# Side-chain replacements in an antibody against DNA polymerase III subunit chi

The target is the chi subunit of DNA polymerase III, the bacterial replicative polymerase, from a gammaproteobacterium. The binder is an antibody Fv.

Target sequence: MTQIDFYILQAGAGQSRMDFAIRLTEKLYRDGRRVHLHAGDSAMLNALDSGLWQNRDISFIPHEIADAPLTDCPVTLGTGAFTGAEEVLVNLAENVPEFFSRMERVVEIIDTAAPDVAAGRDRYRYYRDRGYPLKNHSIPSSKPS

Starting Fv: VH: EVQLLESGGGLVQPGGSLRLSCAASGFTFSDYDMSWVRQAPGKGLEWVSAIEKDGSTTYYADSVKGRFTISRDNSKNTLYLQMNSLRAEDTAVYYCAKDHNRLDYWGQGTLVTVSS VL: DIQMTQSPSSLSASVGDRVTITCRASQSIAWFLNWYQQKPGKAPKLLIYAAEDLHSGVPSRFSGSGSGTDFTLTISSLQPEDFATYYCQQQLNNDSRTFGQGTKVEIK

Predicted structure:
Amino acid sequence: MTQIDFYILQAGAGQSRMDFAIRLTEKLYRDGRRVHLHAGDSAMLNALDSGLWQNRDISFIPHEIADAPLTDCPVTLGTGAFTGAEEVLVNLAENVPEFFSRMERVVEIIDTAAPDVAAGRDRYRYYRDRGYPLKNHSIPSSKPS
Amino acid sequence: EVQLLESGGGLVQPGGSLRLSCAASGFTFSDYDMSWVRQAPGKGLEWVSAIEKDGSTTYYADSVKGRFTISRDNSKNTLYLQMNSLRAEDTAVYYCAKDHNRLDYWGQGTLVTVSS
Amino acid sequence: DIQMTQSPSSLSASVGDRVTITCRASQSIAWFLNWYQQKPGKAPKLLIYAAEDLHSGVPSRFSGSGSGTDFTLTISSLQPEDFATYYCQQQLNNDSRTFGQGTKVEIK
């Protein structure tokens, strides 16, 4: 059953949902994981595309805009339907995409300083009401060390 | 119906040990996290410890870390709290609770008294 | 640790009154706030979870609101069985569950 991970970005953490998604995708890519990023609109898609090519001066993250898994490219981006399955879905859209349950893991990101918190709560209810396993992670962690 | 029954409370001297048990029924025990919450006489609620549904991960309040050990046996539908190096401030009613982002069902509690 | 502060510590009210209890978190907890009711000599009972969702069997006169750091429990028309102590509790992360100090609601 798909695992749902909610990352809660604290006010003053110094990074947006977009920034966190890109950093998490870099980590997952380096760990050999397959990732699909689901953008809410074309503006967000373009920002993700640019961010993944220019990630932190150290390397580009190879990726493709696609609606299905690619054999040669472990990171894909899209705004619409996605056919097939991947290891990790990073959801940046307002709503839960219909294809989420074909993934092993869904990452949800909530910026507590942004106006999109209410939509995030609705996505949390969606998963909870359907019995999906949920974990919450504070960023930064509630313990300073 | 969901039922949680704590046992193992009693009188113990400072520095002593006790083991609490919580027998669970009326739900699939292995599907839920479990918590211990305590309440000192005349005081508010204090979360003590939690254990994830498969027993793989445990969490402790700073006040009990290193002295208390939470565990579970999913084959016996039982939650445990091993309490070592007990102090007077550990005197409380100890509740077990079913945990899944909220503590939706609680036992009746068992009293632990730490007194010389 | 995330500190939870309830206000007031106690209040006196009559049957039929509207009662409001507030809870403030020391940092944002989004919507990860629960409310509990406890009567003397009894275990606590869950009332509200996820800030505003009613637990099964809880009367509709109870409601919760808020997000971020400021949360409210409201009893729209106080009943005799509602005289109790009320606690808020955060569960933002899996590693802690911090309670407020409690609010005692007494008969006026």

The site on the target comprises a helix bearing Val117, Arg121, Tyr124, Arg125 and Arg128, strands bearing Ile8, Ile110 and Leu134 to Ser138, and loops that include Gln10, Thr112 and the C-terminal tail. Numbering runs sequentially along each chain. All structures and changes in binding come from prediction, not from measurement. Each mutant is made from and compared with the reference, the best design so far, which is initially the starting Fv.

1. Heavy-chain Asn101 to Arg, with light-chain Tyr49 to Phe and Glu52 to Asp, scores level with the reference. Position 101 gives up its hydrogen bond to target Tyr124, and position 49 now only grazes target Arg128. The shorter Asp52 keeps both salt bridges to target Arg121 and Arg125. The mutant is not retained.

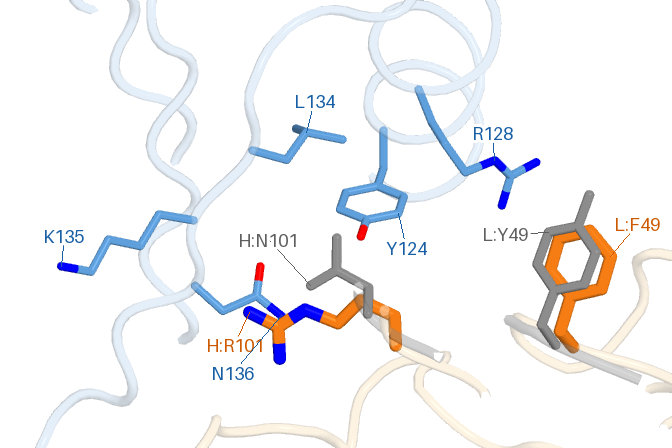
Heavy-chain Asn101 to Arg and light-chain Tyr49 to Phe near target Tyr124 and Arg128, with old side chains gray, new ones orange and target residues blue. These views use one predicted model apiece and draw its polar contacts as dashes; the discussion ignores those that don't recur across predictions.

2. Three heavy-chain replacements, Asp54 to Ser, Ser56 to Gly and His100 to Gln, leave predicted binding about the same. None of these positions makes steady contact with the target before or after, which probably explains the indifference. The reference stands.

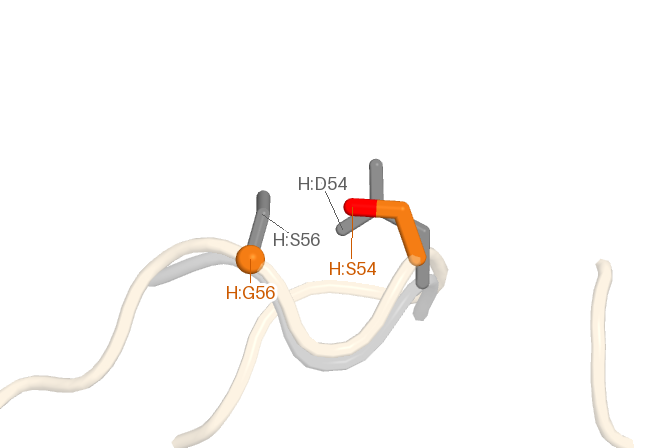
Heavy-chain Asp54 to Ser and Ser56 to Gly, with no target residue close enough to draw.

3. Combining light-chain Glu52 to Trp, Asp53 to Glu and Asp95 to Val is predicted to diminish binding greatly. No reliable complex emerges. In the reference, the CDR-L2 acids at 52 and 53 pair with target Arg121, Arg125 and Arg128, while Asp95 hydrogen-bonds to target Ser142. Added bulk or lost charge may be responsible, but the replacements cannot be separated.

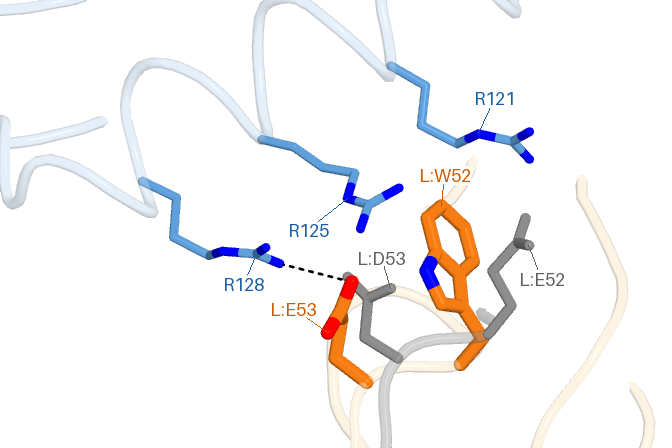
Light-chain Glu52 to Trp and Asp53 to Glu beside target Arg121, Arg125 and Arg128.

4. The mutant with heavy-chain Arg102 to Lys and light-chain Phe32 to Gly and Leu92 to Phe scores far below the reference. Its placement on the target is uncertain. Phe32 ordinarily rests against target Ile8, Tyr124 and Asn136, and Leu92 against Ile8 and Ser138. Glycine could leave a cavity, and a ring at 92 could crowd the strands.

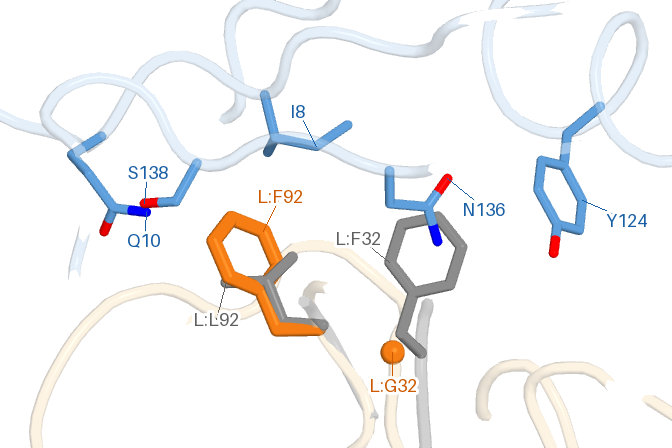
Light-chain Phe32 to Gly and Leu92 to Phe near target Ile8, Tyr124, Asn136 and Ser138.

5. Light-chain Phe32 to Leu, Glu52 to Gly and Asn94 to Asp together make little predicted difference. Leu32 loses target Ile8 but still meets Tyr124 and Asn136. Gly52 forfeits both salt bridges, while Asp94 comes to lie against target Lys135. The bridges at 52 appear dispensable in this combination. The reference is unchanged.

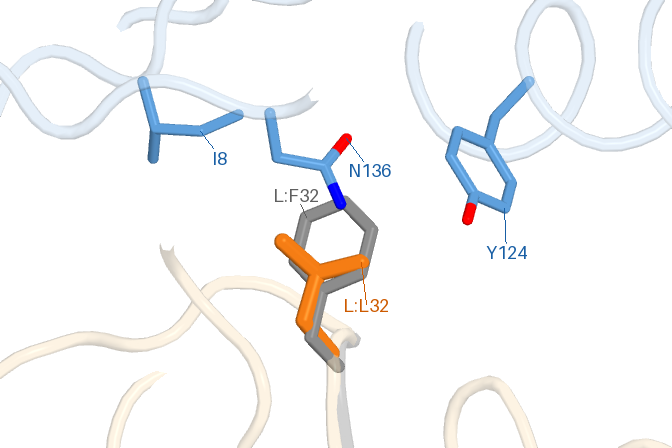
Light-chain Phe32 to Leu among target Ile8, Tyr124 and Asn136.

6. With light-chain Glu52 to Tyr, Asp53 to Glu and Asn94 to Asp, the design scores below the reference. Tyr52 trades its salt bridges for a hydrogen bond to target Arg121. Glu53 keeps its bridges to target Arg125 and Arg128 but loses Arg121, and Asp94 gains one to Lys135. As mutant 5 tolerates Asp94 and an uncharged position 52, suspicion falls on the larger side chains at 52 and 53.

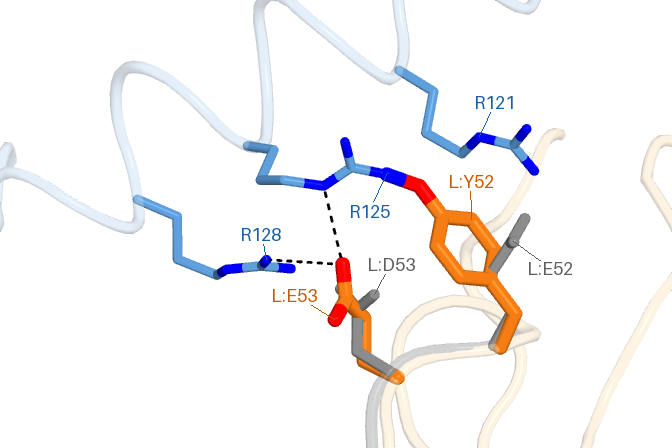
Light-chain Glu52 to Tyr and Asp53 to Glu facing target Arg121, Arg125 and Arg128.

7. Light-chain Asn94 to Ser alone has no appreciable predicted effect. Both small polar side chains merely brush target Lys135 and Asn136, so little is gained or lost. The reference keeps Asn94.

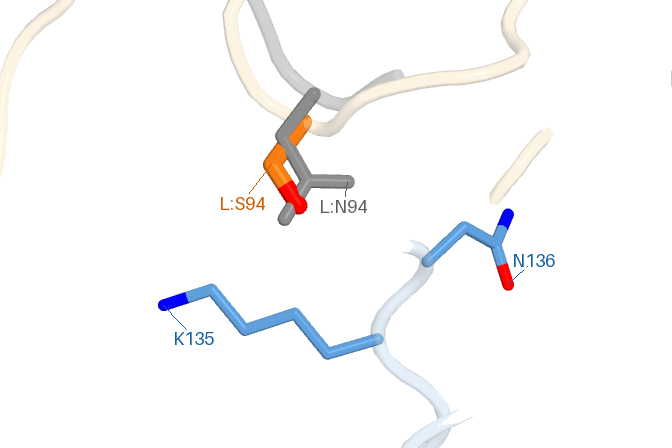
Light-chain Asn94 to Ser near target Lys135 and Asn136.

8. The single replacement of light-chain Trp31 to Tyr is predicted to diminish binding sharply. The model finds no dependable binding position. This CDR-L1 tryptophan lies against target Phe6, Ile110, Val117, Gly120, Arg121 and Tyr124, between strands and helix. Tyrosine's smaller ring and polar hydroxyl are probably a poor substitute for the broad indole there.

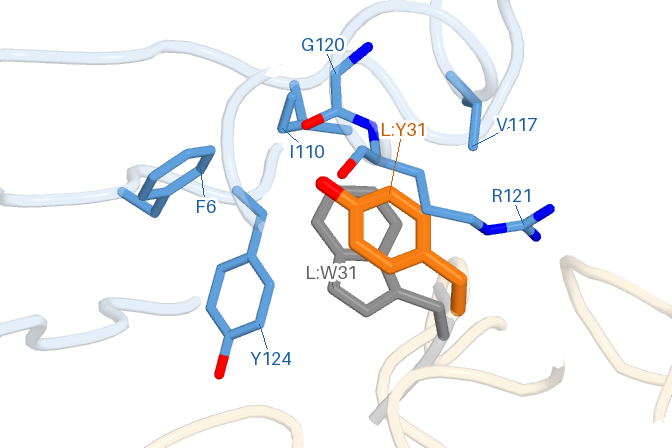
Light-chain Trp31 to Tyr amid target Phe6, Ile110, Val117, Gly120, Arg121 and Tyr124.

9. Light-chain Ala30 to Ile scores on a par with the reference. Alanine hardly reaches target Ile8, whereas isoleucine packs against Ile8 and Thr112. Neighboring light-chain Trp31 loses target Phe6, however, and the added packing brings no clear advantage. Ala30 stays.

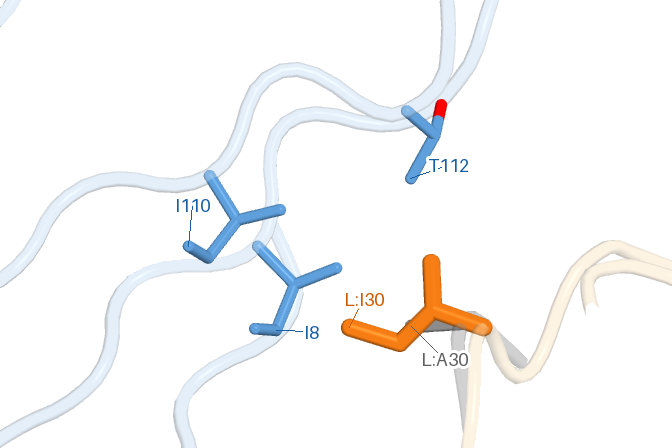
Light-chain Ala30 to Ile beside target Ile8, Ile110 and Thr112.

10. Light-chain Gln91 to Asn, Leu92 to Val and Asn94 to Ser are together predicted to boost binding. All three CDR-L3 positions now form hydrogen bonds with target Asn136, each involving backbone atoms. Val92 keeps the contact with target Ile8 but releases Ser138. Shorter side chains may let the loop settle against the strand, although Ser94 alone is neutral in mutant 7. This mutant becomes the reference.

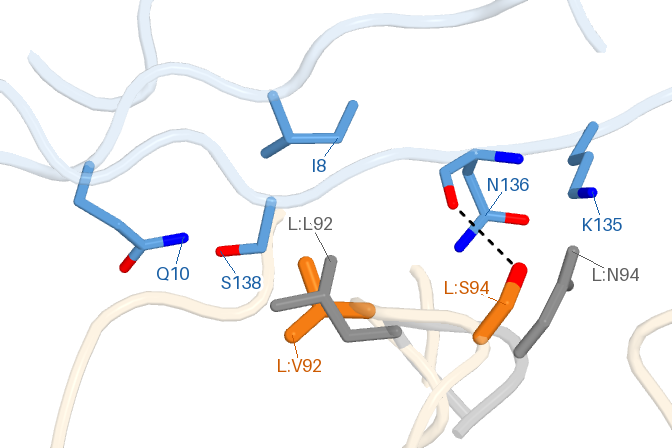
Light-chain Leu92 to Val and Asn94 to Ser near target Ile8, Lys135, Asn136 and Ser138.

11. Far below the new reference scores the combination of light-chain Ser28 to Val, Phe32 to Ile and Glu52 to Pro. Val28 still meets target Thr112, but Ile32 loses Tyr124 and Pro52 loses all steady contact. Light-chain Val92 also drops its bond to target Asn136. Since Leu32 and Gly52 are tolerated in mutant 5, isoleucine's early branching or proline's backbone constraint may be at fault.

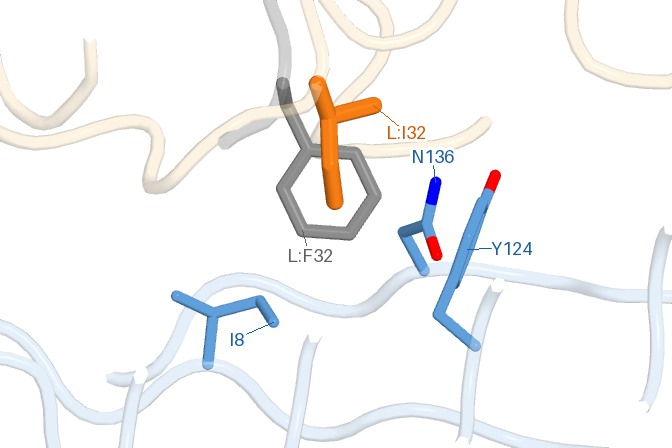
Light-chain Phe32 to Ile near target Ile8, Tyr124 and Asn136.

12. Heavy-chain Asn101 to Val, with light-chain Trp31 to Gln and Asp53 to Glu, is predicted to diminish binding severely. The Fv docks differently. Gln31 leaves the tryptophan's site for target Ile8 and Ser138, Glu53 moves from the arginines to Gln10 and Ala11, and Val101 shifts from Tyr124 to Val117, Ala118 and Arg121. Given mutant 8, loss of the indole is the likeliest cause.

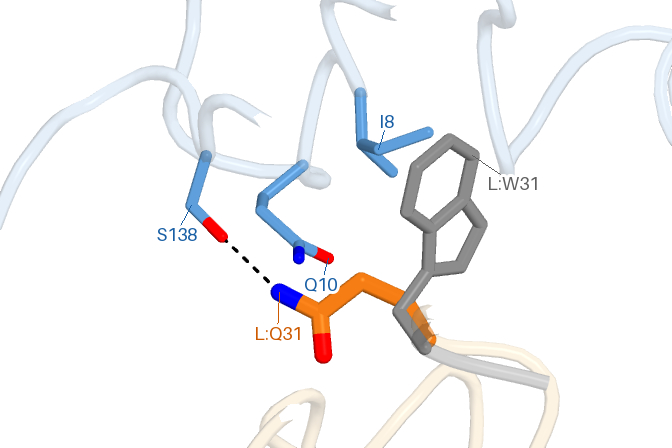
Light-chain Trp31 to Gln near target Ile8, Gln10 and Ser138, with the old binder laid onto the new pose.

13. Light-chain Ala30 to Leu scores above the reference. Where alanine only skims the surface, leucine packs against target Ile8, Ile110, Thr112 and Val117, while light-chain Trp31 gives up target Phe6 and Val117. Leucine branches farther from the backbone than isoleucine and may reach this largely hydrophobic patch better, though mutant 9 has a different CDR-L3. Leu30 joins the reference.

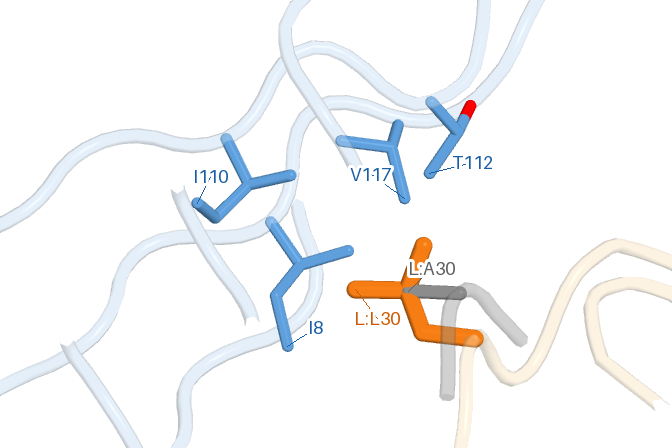
Light-chain Ala30 to Leu against target Ile8, Ile110, Thr112 and Val117.

14. Predicted binding holds steady with light-chain Asp53 to Thr. The aspartate's one remaining salt bridge, to target Arg128, gives way to a hydrogen bond and packing with the same residue. A short polar group seems sufficient here, but the reference keeps Asp53.

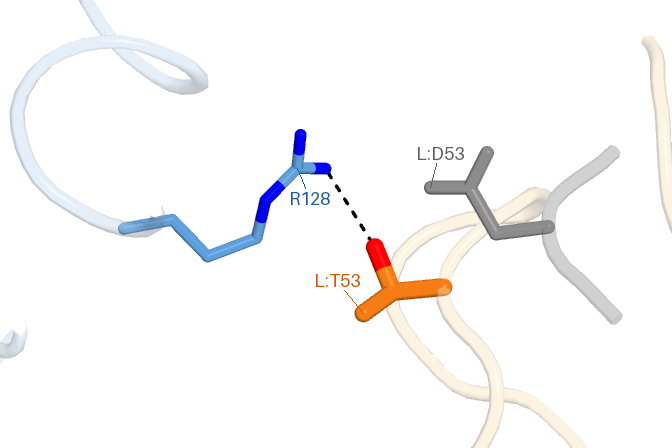
Light-chain Asp53 to Thr beside target Arg128.

15. Light-chain Ser28 to Thr, Asp53 to Ser and Asp95 to Pro give a mutant that roughly matches the reference. Thr28 stays against target Thr112 but loses the backbone hydrogen bond to Gln10. Ser53 hydrogen-bonds to target Arg128, which also gains a salt bridge from light-chain Glu52. Position 95 has no steady contact either way. Nothing is carried forward.

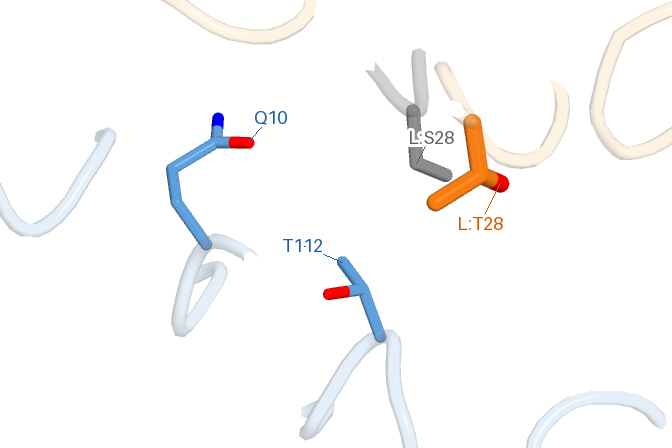
Light-chain Ser28 to Thr near target Gln10 and Thr112.

16. Light-chain Phe32 to Met is predicted to diminish binding. Methionine touches the same target residues, Ile8, Tyr124 and Asn136, so the contacts do not explain the loss. Its flexible chain may fit less firmly than phenylalanine or leucine.

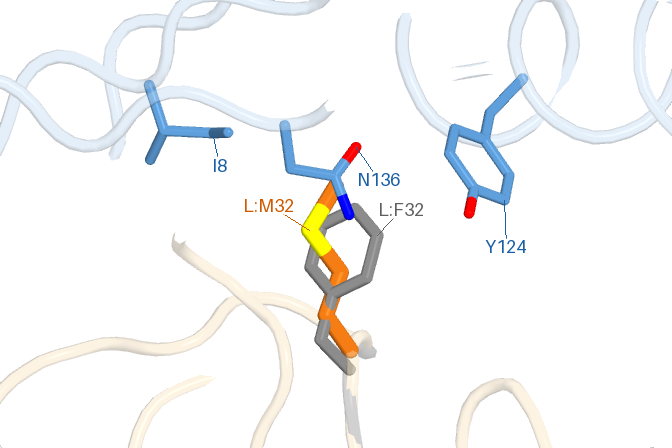
Light-chain Phe32 to Met among target Ile8, Tyr124 and Asn136.

17. Heavy-chain His100 to Asn, with light-chain Asn93 to Asp and Arg97 to Trp, scores above the reference. Asn93 touches only target Ser138, whereas Asp93 also meets His137 and Lys143 and hydrogen-bonds to Ser142 and the backbones of Ser138 and Ser142. A carboxylate is well suited to accepting such bonds. Positions 100 and 97 make no steady contact before or after, but their indirect contribution cannot be excluded. All three replacements are kept.

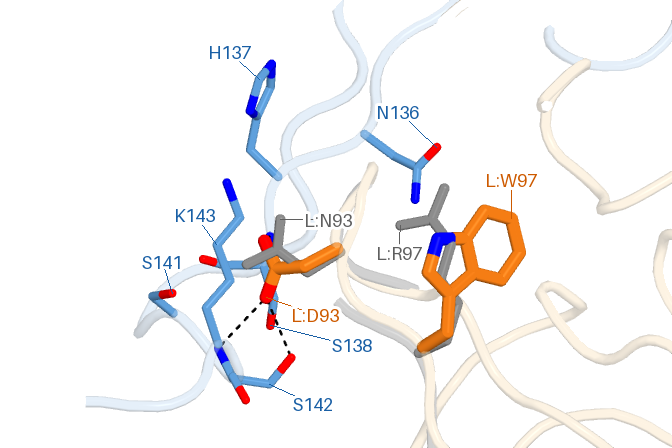
Light-chain Asn93 to Asp and Arg97 to Trp, with target His137, Ser138, Ser142 and Lys143.

Mutant 17, which inherits the replacements of mutants 10 and 13, is the best design. It scores far above the starting Fv, and its interface is predicted with confidence.

Final Fv: VH: EVQLLESGGGLVQPGGSLRLSCAASGFTFSDYDMSWVRQAPGKGLEWVSAIEKDGSTTYYADSVKGRFTISRDNSKNTLYLQMNSLRAEDTAVYYCAKDNNRLDYWGQGTLVTVSS VL: DIQMTQSPSSLSASVGDRVTITCRASQSILWFLNWYQQKPGKAPKLLIYAAEDLHSGVPSRFSGSGSGTDFTLTISSLQPEDFATYYCQQNVDSDSWTFGQGTKVEIK

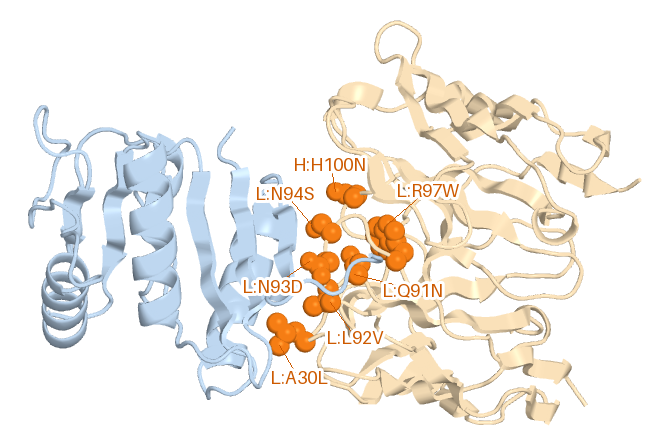
The final complex, with the target pale blue, the binder pale orange and side chains that differ from the start as orange spheres.

The predictions favor an interface carried mainly by the light chain. Its CDR-L1 supplies the hydrophobic core: leucine at 30 against target Ile8, Ile110 and Val117, tryptophan at 31 against the helix, and phenylalanine at 32 against Tyr124. In CDR-L3, the compact set of Asn91, Val92 and Ser94 hydrogen-bonds to target Asn136, and Asp93 engages the tail. Light-chain positions 52 and 53 suit acids facing the target's arginines, although either tolerates a small neutral residue.

The predictions disfavor replacing light-chain Trp31 or putting methionine at 32. Glycine or isoleucine at 32, phenylalanine at 92, aromatics or proline at 52 and glutamate at 53 also warrant caution, though each appears only alongside other replacements.